# Side-chain substitutions in a minibinder against type III pantothenate kinase

The target is a bacterial type III pantothenate kinase.

Target sequence: MRYSAILVNFVIAMSYNLVIDQGNSTAKIAVFEGDSLVEQWRCEDLLPEVLRRVAVSAPIEAAIYCSVTHHSENIIVTLREIAGKVYELTSLLPLPITIGYATPSSLGRDRIAAVAGARAMLPGRTVLVVDAGTAITYDVLQPDGNFLGGNIAPGLWLRAEALNRHTERLPLVNVETPGDVALWGTDTPRAITAGIVRGVAGEIDYYRRMLPDDAAVILTGGDAVRLAPFVPQHHAADVIVEPALVVRGLNCILQYNQALQ

Starting binder sequence: MSFEDYLAIVDNPEYIRLFEKFKKIREKALNGEDEEEILKEIKELDDEIEELAKKIPIRGIWMNAIVKMIKKLEEQ

Co-folded model of the target and the binder:
């Protein structure tokens, strides 16, 4: 039977993907329609009951599950009840990127997902992916989709904490608080803030300058918004802030695997 | 809206009943049943969504799709 385009588009073709990114203390739950992020939530206690309640938001065709710890069997079983297909981000799961890192098994799954997200956002380009969390990672995506590798540095809070803990007189300064940062500090709290915030911005720019002229920077992680104003742009719109980069990458990996079926 | 606020909406028994209704209609469409009957059921479901929206905010991606669909049909 041949249906009208309206019935096909709004009822039959309605298909959504569920992305679960379980961190140490919280999980991110995201719903995608194709490559479009439709809903995203944070959940402190990821339980089967929570997933079932999320599933009444849309018909779920497929789900991808990523955890920084071992994957929970209870979550996997529940996802199979909810979705037509479930993918687990493990070392065996096919990826839309190649891994140039010499020790691929040592790469955090969040770094892999972020680089996959960067490729989805900026296909065919060199991208410096900066995840400014507890640690800062600087990862390079090459135009052919190769994850070359990258560097790890202390995040903003860790730098401030280190100065406080390892000196007798330097105060603990909240360097993550939004606001202007003068180039030169004229009191101790401002000197610490400027040295840390502008220092990290300088690291980002240093790596950017080592890449081709058409490279882009994608900033993600909790401190991305704090850092972005201090990162020089070399071309218009070559510095992008994307807080959802990891969940976008997980959706990209999911879609890649759906296409292999 | 917070995740807790979302959960409170989808725990509403009337919300759950309408979602089950939507799933049955979708299954009829996937099985190739008559389009006029499916559209009639969708219009009835839209009426029930409108009544629920008087009591709580409309939430759920499927509900929004139904509302958009009905608006598009009315434009024809």
């Amino acid at each position: 039977m041949r249906y009208s385009a309206i019935l096909v588009n709004f009822v039959i073709a309605m298909s959504y993907n569920l992305v679960i990114d379980q961190g140490n203390s919280t999980a991110k739950i995201a719903v995608f329609e194709g490559d479009s992020l439709v809903e995203q939530w944070r959940c402190e206690d990821l339980l089967p009951e929570v997933l079932r309640r999320v599933a009444v938001s849309a018909p779920i065709e497929a789900a991808i599950y990523c955890s920084v710890t071992h994957h929970s069997e209870n979550i996997i079983v529940t996802l199979r009840e909810i979705a037509g297909k479930v993918y687990e981000l493990t070392s065996l799961l096919p990826l839309p990127i190649t891994i140039g890192y010499a020790t691929p098994s040592s790469l955090g799954r969040d770094r892999i997902a972020a680089v996959a997200g960067a490729r989805a956002m900026l296909p065919g380009r060199t991208v410096l992916v900066v995840d400014a969390g507890t640690a800062i990672t600087y990862d390079v995506l090459q135009p052919d989709g190769n994850f070359l590798g990258g560097n790890i540095a202390p995040g903003l809070w860790l730098r401030a904490e280190a100065l406080n803990r390892h000196t007798e007189r330097l105060p603990l300064v909240n360097v993550e608080t939004p606001g202007d940062v003068a180039l030169w500090g004229t009191d101790t709290p401002r000197a610490i803030t400027a040295g840390i915030v502008r220092g990290v911005a300088g690291e980002i720019d240093y790596y950017r300058r080592m890449l081709p002229d058409d490279a882009a920077v994608i900033l993600t992680g909790g401190d991305a918004v704090r850092l972005a104003p201090f990162v020089p742009q070399h071309h218009a719109a070559d510095v992008i802030v994307e807080p959802a980069l990891v969940v976008r990458g997980l959706n990209c990996i999911l879609q890649y695997n759906q296409a292999l079926q | 809206m917070s995740f807790e606020d979302y959960l409170a909406i989808v725990d509403n028994p009337e919300y759950i009943r309408l979602f089950e209704k939507f799933k049955k209609i979708r299954e009829k469409a996937l099985n190739g049943e008559d389009e006029e009957e499916i559209l009639k059921e969708i219009k009835e479901l839209d009426d029930e969504i409108e009544e629920l929206a008087k009591k709580i905010p409309i939430r759920g991606i499927w509900m929004n799709a139904i509302v958009k669909m009905i608006k598009k049909l009315e434009e024809q």

All structures and changes in binding described here are computed, with designs judged by a score for the predicted interface rather than by experiment.

## Design 1

The starting binder is the first template, the best design so far. With aspartate in place of Arg26, leucine in place of Asp34 and threonine in place of Ile61, predicted affinity falls sharply.

No reliable binding pose emerges. In the template, Arg26 hydrogen-bonds to the backbone of target Val11 and Met14, while Ile61 lies against target Tyr16, Val31, Val38 and Ala58. Charge reversal at one site or lost hydrophobic surface at the other could be responsible. Binder Asp34 has no steady partner to lose.

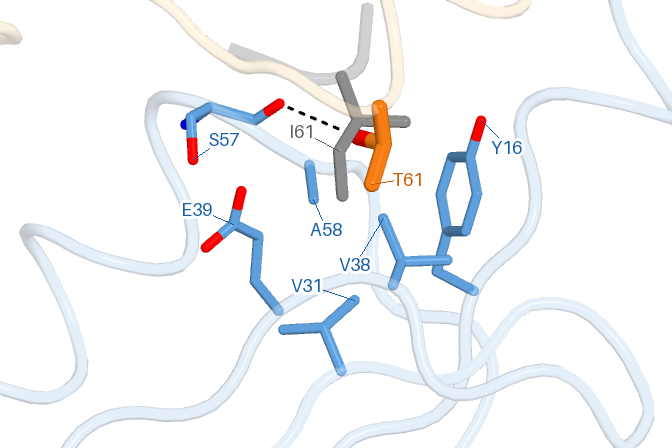
Threonine in place of Ile61 near target Tyr16, Val31, Val38 and Ala58, with the old side chain gray, the new orange and target residues blue. In every panel, a dashed line is a polar contact in that particular model; a bond that most other predictions lack is treated as absent in the text.

## Design 2

Glutamate in place of Asp34 leaves predicted affinity essentially unchanged. The longer loop residue keeps its charge and reaches target Met1, apparently to little effect. The template stands.

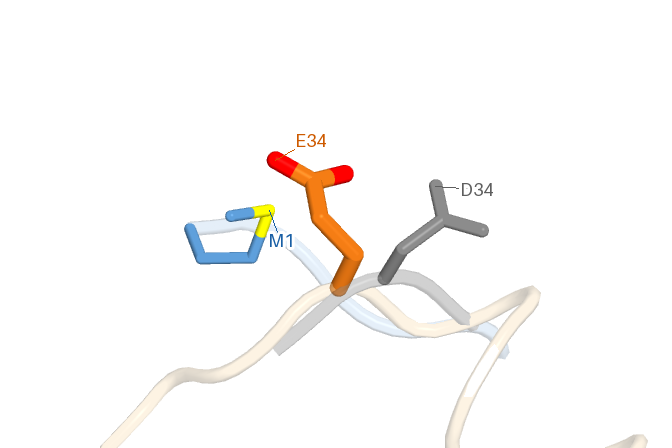
Glutamate in place of Asp34, with target Met1.

## Design 3

Isoleucine in place of Trp62 and tyrosine in place of Ala65, both in helix 4, give a design inferior by the score.

Tyrosine covers target Phe10, Met14 and Tyr16, where alanine makes only glancing contact. Isoleucine, however, loses tryptophan's hydrogen bonds to the backbone of target Val56 and Ser57, and binder Tyr15 loses its own bond to that valine. These losses may outweigh the added packing.

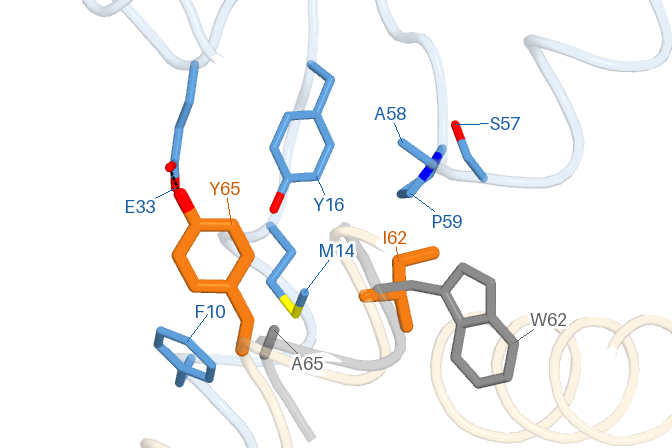
Isoleucine in place of Trp62 and tyrosine in place of Ala65, with target Phe10, Met14, Tyr16 and Ser57.

## Design 4

This design combines glutamate in place of Phe3, leucine in place of Tyr15 and threonine in place of Met69. It is far inferior by the score, with no dependable pose.

The template's Phe3 sits among target Ile29, Trp41, Cys43, Val50 and Val54, a nonpolar patch probably hostile to a carboxylate. Leucine also lacks the hydroxyl to bond to target Val56, and threonine lacks methionine's reach, so the cause is not isolated.

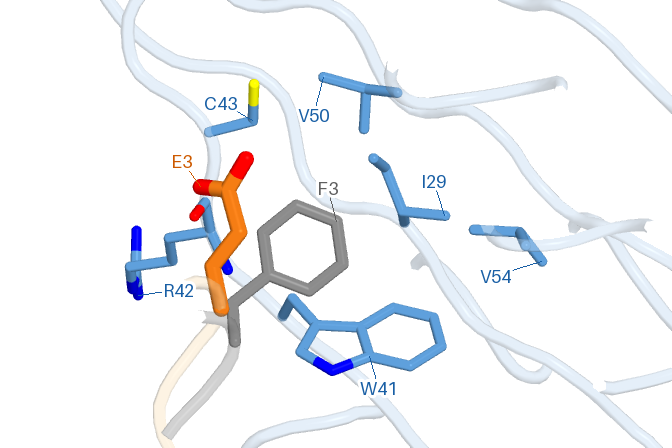
Glutamate in place of Phe3, with target Ile29, Trp41, Cys43, Val50 and Val54.

## Design 5

Predicted affinity rises greatly with histidine in place of Asp46, and this design becomes the template.

Neither residue at this helix 3 position touches the target steadily. Elsewhere, binder Met1 and Phe3 gain backbone hydrogen bonds with target Arg42, while binder Tyr6 loses bonds to target Arg53 and Val54. The effect seems indirect, and the contacts do not explain its size.

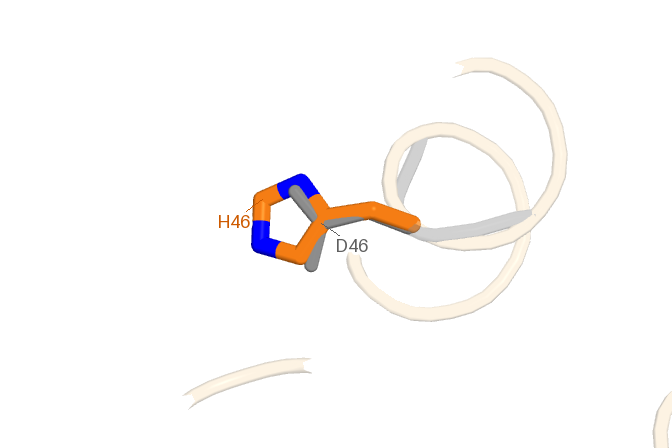
Histidine in place of Asp46, with the earlier binder overlaid on the new pose and no target residue close enough to draw.

## Design 6

With lysine in place of both Leu30 and Met69, the design is superior by the score, and both substitutions are carried forward.

Lys30 rests against target Ile12, which leucine only grazes. Lys69 keeps target Phe10 but gives up methionine's contacts with target Ile6, Leu7 and Val11. The binder shifts, losing its bonds to target Arg42 and bringing its Phe3 against target Ile29 and Cys43. This reseating may help, but neither lysine can be credited alone.

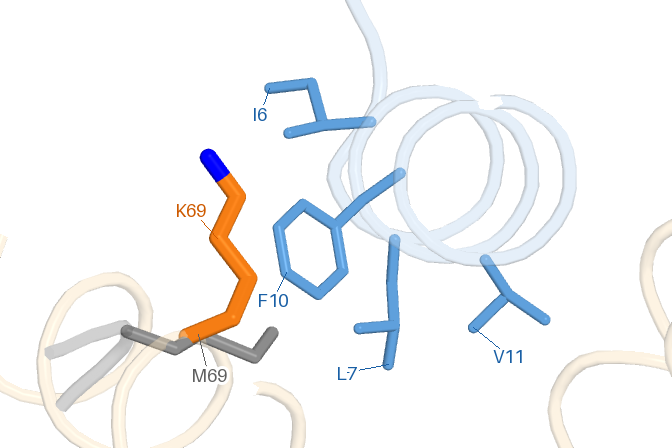
Lysine in place of Met69, with target Ile6, Leu7, Phe10 and Val11.

## Design 7

Arginine in place of Ile66 and leucine in place of Glu74 send predicted affinity steeply down.

Both helix 4 residues gain contacts: arginine adds target Phe10 and a salt bridge with target Glu33, and leucine meets target Leu7. Meanwhile binder Phe3, Glu35 and Ile42 lose target Ile29, Arg2 and Val8, respectively. The local gains may come at the expense of the wider fit.

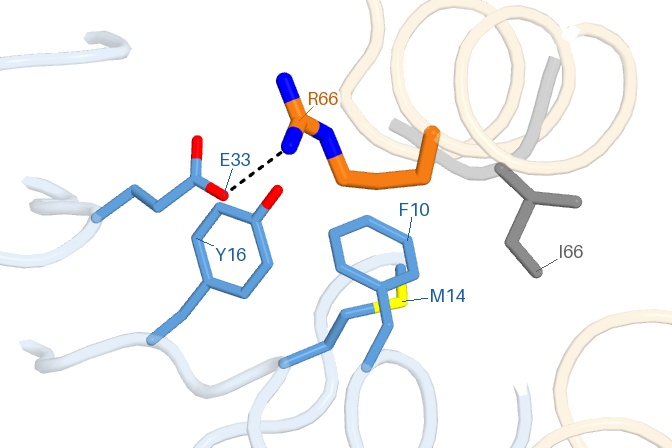
Arginine in place of Ile66, with target Phe10, Met14, Tyr16 and Glu33.

## Design 8

Serine in place of Lys30, together with leucine in place of Lys69, is much inferior by the score.

The short serine loses target Ile12, while leucine touches target Ile6 as well as Phe10. The binder shifts back toward target Arg42, drawing its Phe3 off target Ile29 and Cys43. Either substitution could drive the decline.

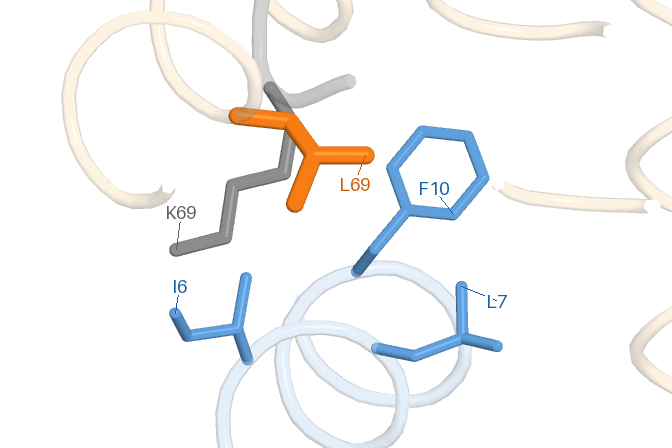
Leucine in place of Lys69, with target Ile6, Leu7 and Phe10.

## Design 9

With isoleucine in place of both Glu35 and Trp62, predicted affinity falls.

Position 35, in helix 3, loses a salt bridge with target Arg2 and a hydrogen bond to target Ser4. Ile62 adds packing against target Met14, Tyr16 and Pro59 but loses the bonds to the backbone of target Val56 and Ser57. Broader nonpolar contact apparently fails to compensate.

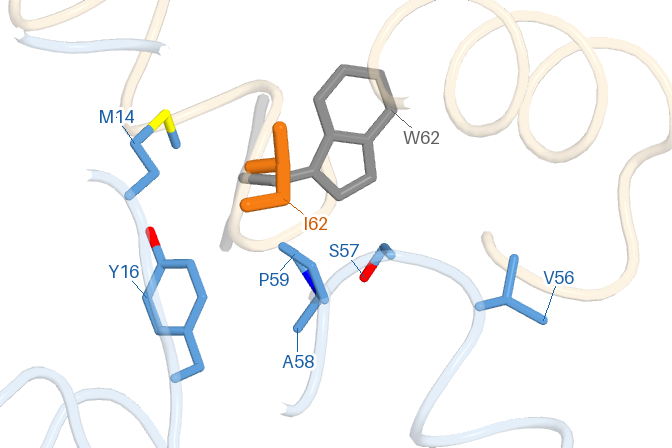
Isoleucine in place of Trp62, with target Met14, Tyr16 and Val56 to Pro59.

## Design 10

Pairing glutamate in place of Leu7 with isoleucine in place of Trp62 proves inferior by the score.

Glu7, in helix 1, forms a salt bridge with target Arg53. Ile62 keeps the backbone bond with target Ser57 but has no side-chain donor for target Val56. That bond is missing from all three Ile62 designs, suggesting that the indole matters, although each includes another substitution.

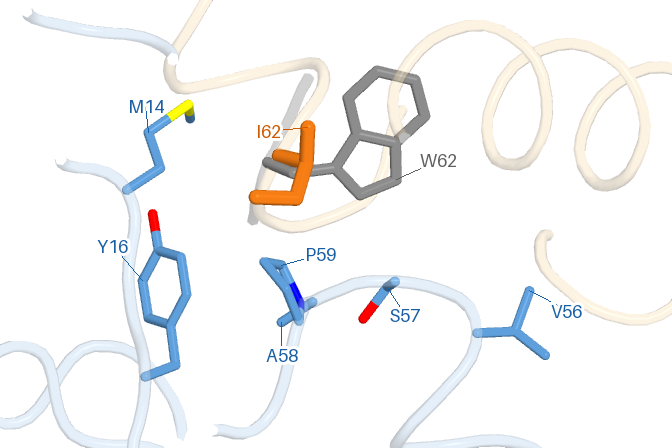
Isoleucine in place of Trp62, beside target Met14, Tyr16 and Val56 to Pro59.

## Design 11

Leucine in place of Lys69, now alone, causes a large fall in predicted affinity.

Leucine retains target Phe10 and adds target Leu7. Farther away, binder Phe19 and Trp62 lose target Ala58, and binder Lys43 loses its hydrogen bond to target Tyr3. This substitution could account for Design 8 by itself, though local contacts do not explain the preference for lysine.

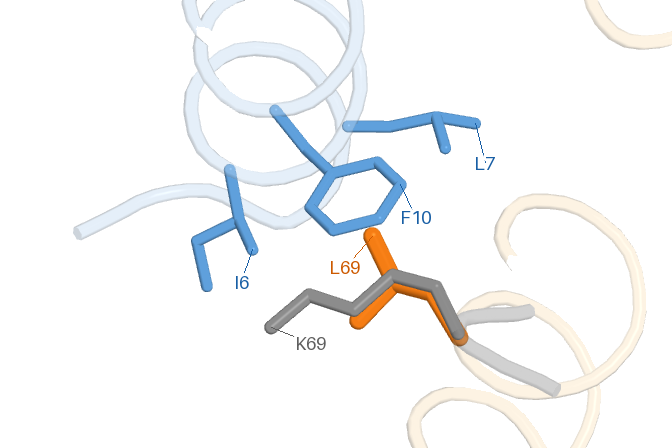
Leucine in place of Lys69, beside target Ile6, Leu7 and Phe10.

## Design 12

With leucine in place of Glu35, the design is roughly level by the score and is not adopted. Leucine keeps contact with target Val8 but forfeits the polar links to target Arg2 and Ser4. These appear dispensable, which points toward position 62 as the cause in Design 9.

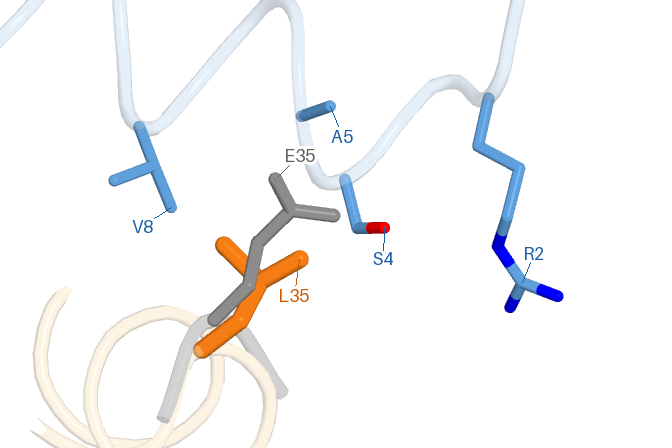
Leucine in place of Glu35, with target Arg2, Ser4, Ala5 and Val8.

## Design 13

Tyrosine in place of Gly60 makes no appreciable difference to predicted affinity, and the template stays. The loop glycine only brushes target Ser57, and tyrosine finds no steady partner. Binder Trp62 loses its bond to target Val56 without evident cost, so that bond alone is unlikely to explain tryptophan's value.

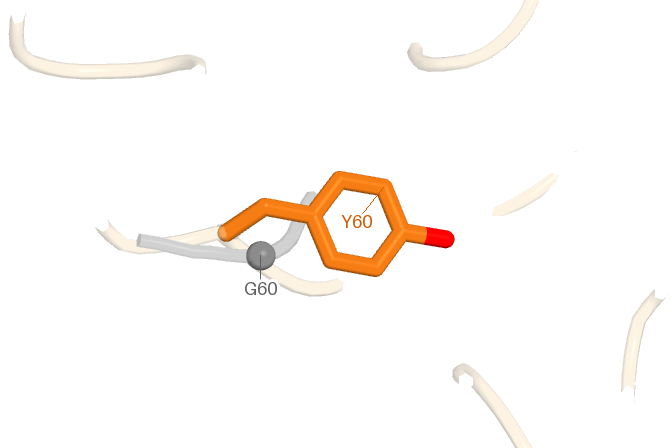
Tyrosine in place of Gly60, with no target residue near enough to show.

## Design 14

Alanine in place of each of Glu4, Asp5 and Ile9 is superior by the score, giving a new template.

None of these helix 1 positions contacts the target steadily, before or after, and some packing elsewhere is lost. Alanine's helix-forming tendency may steady the segment bearing binder Phe3 and Tyr6, but the contacts offer no explanation and the three effects cannot be separated.

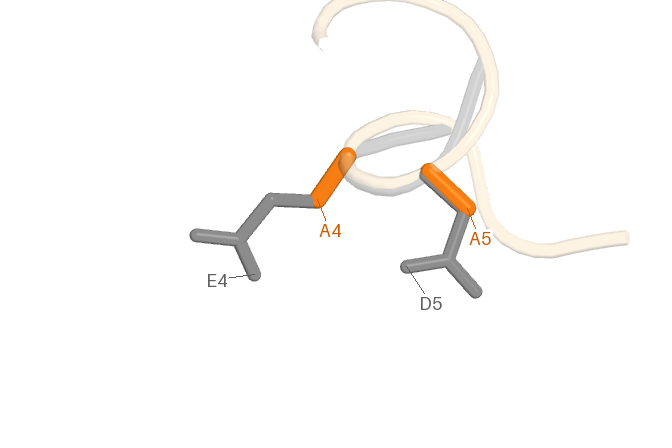
Alanine in place of Glu4 and Asp5, with no target residue near enough to show.

## Design 15

On this template, leucine in place of Lys69 lowers predicted affinity. Leucine adds target Ile6 to Phe10, but binder helix 3 loses contacts with target Tyr3, Ser4 and Ala5. As in Design 11, extra local packing may disturb the fit elsewhere.

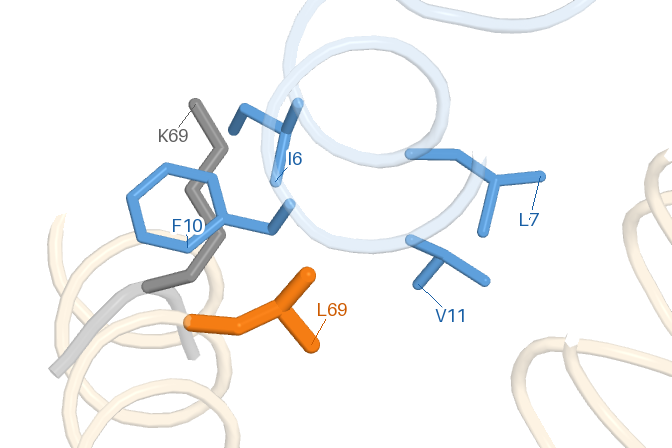
Leucine in place of Lys69, with target Ile6, Leu7, Phe10 and Val11.

## Design 16

Tyrosine in place of Asp11, in helix 1, is inferior by the score.

The ring lies against target Arg53 but cannot reproduce aspartate's salt bridge with it. Binder Tyr15 also loses its bond to target Val56, although binder Phe19 gains contacts. Charge pairing seems more useful here than aromatic bulk.

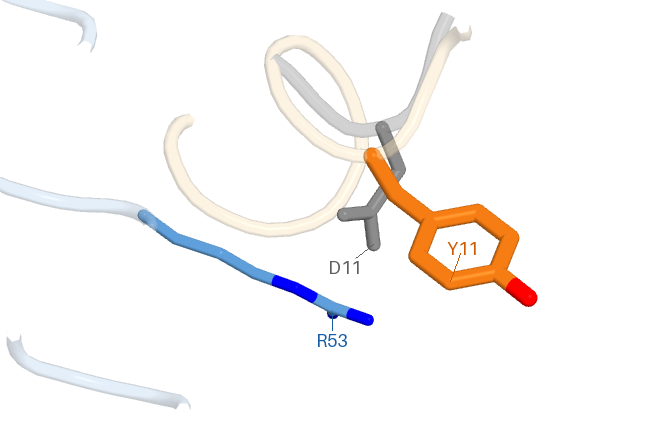
Tyrosine in place of Asp11, with target Arg53.

## Design 17

Predicted affinity holds about steady with lysine in place of Glu35, and the template is retained. Lysine scarcely reaches target Val8, and binder positions 35 and 36 both lose hydrogen bonds to target Ser4. Tolerance of a reversed charge suggests that this position contributes little.

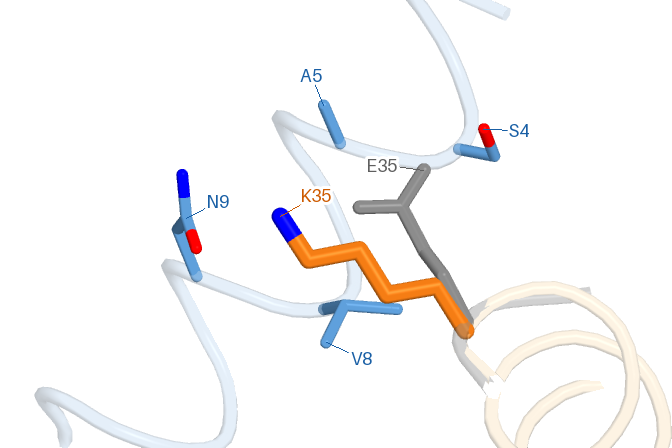
Lysine in place of Glu35, with target Ser4, Ala5, Val8 and Asn9.

## What the predictions favor

Design 14 is the best overall, far superior to the start by the score and with a confidently predicted interface. It carries Ala4, Ala5, Ala9, Lys30, His46 and Lys69.

Final binder sequence: MSFAAYLAAVDNPEYIRLFEKFKKIREKAKNGEDEEEILKEIKELHDEIEELAKKIPIRGIWMNAIVKKIKKLEEQ

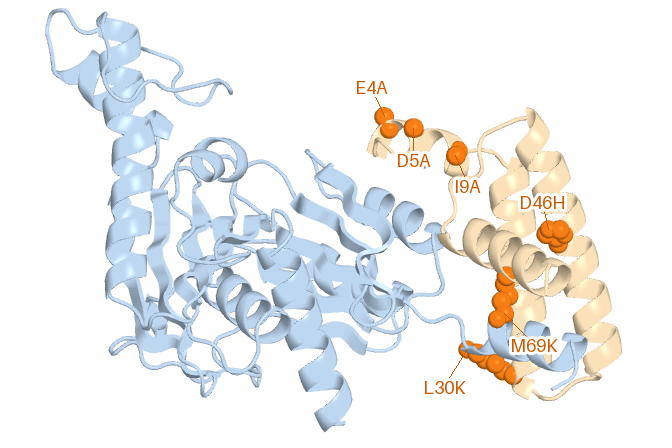
The final complex, with the target pale blue, the binder pale orange and side chains that differ from the start as orange spheres.

The predictions favor hydrophobic anchors: binder Phe3 on the patch around target Trp41 and Val54, and binder Ile61 against target Tyr16, Val31 and Val38. Around them, binder Tyr6, Tyr15, Arg26 and Trp62 combine bulk with hydrogen bonds to the target backbone. Support for these residues comes only from modelled contacts and combined substitutions.

Single substitutions support aspartate at binder position 11, opposite target Arg53, lysine over leucine at 69, beside target Phe10, and histidine over aspartate at 46. Binder positions 34, 35 and 60 tolerate the changes tried, and positions outside the interface, including the helix 1 alanines, can raise predicted affinity.

The predictions discourage polar replacements for the anchors, isoleucine at 62, and arginine at 66 paired with leucine at 74. Added contacts at one position offer little predicted benefit when the rest of the interface loosens.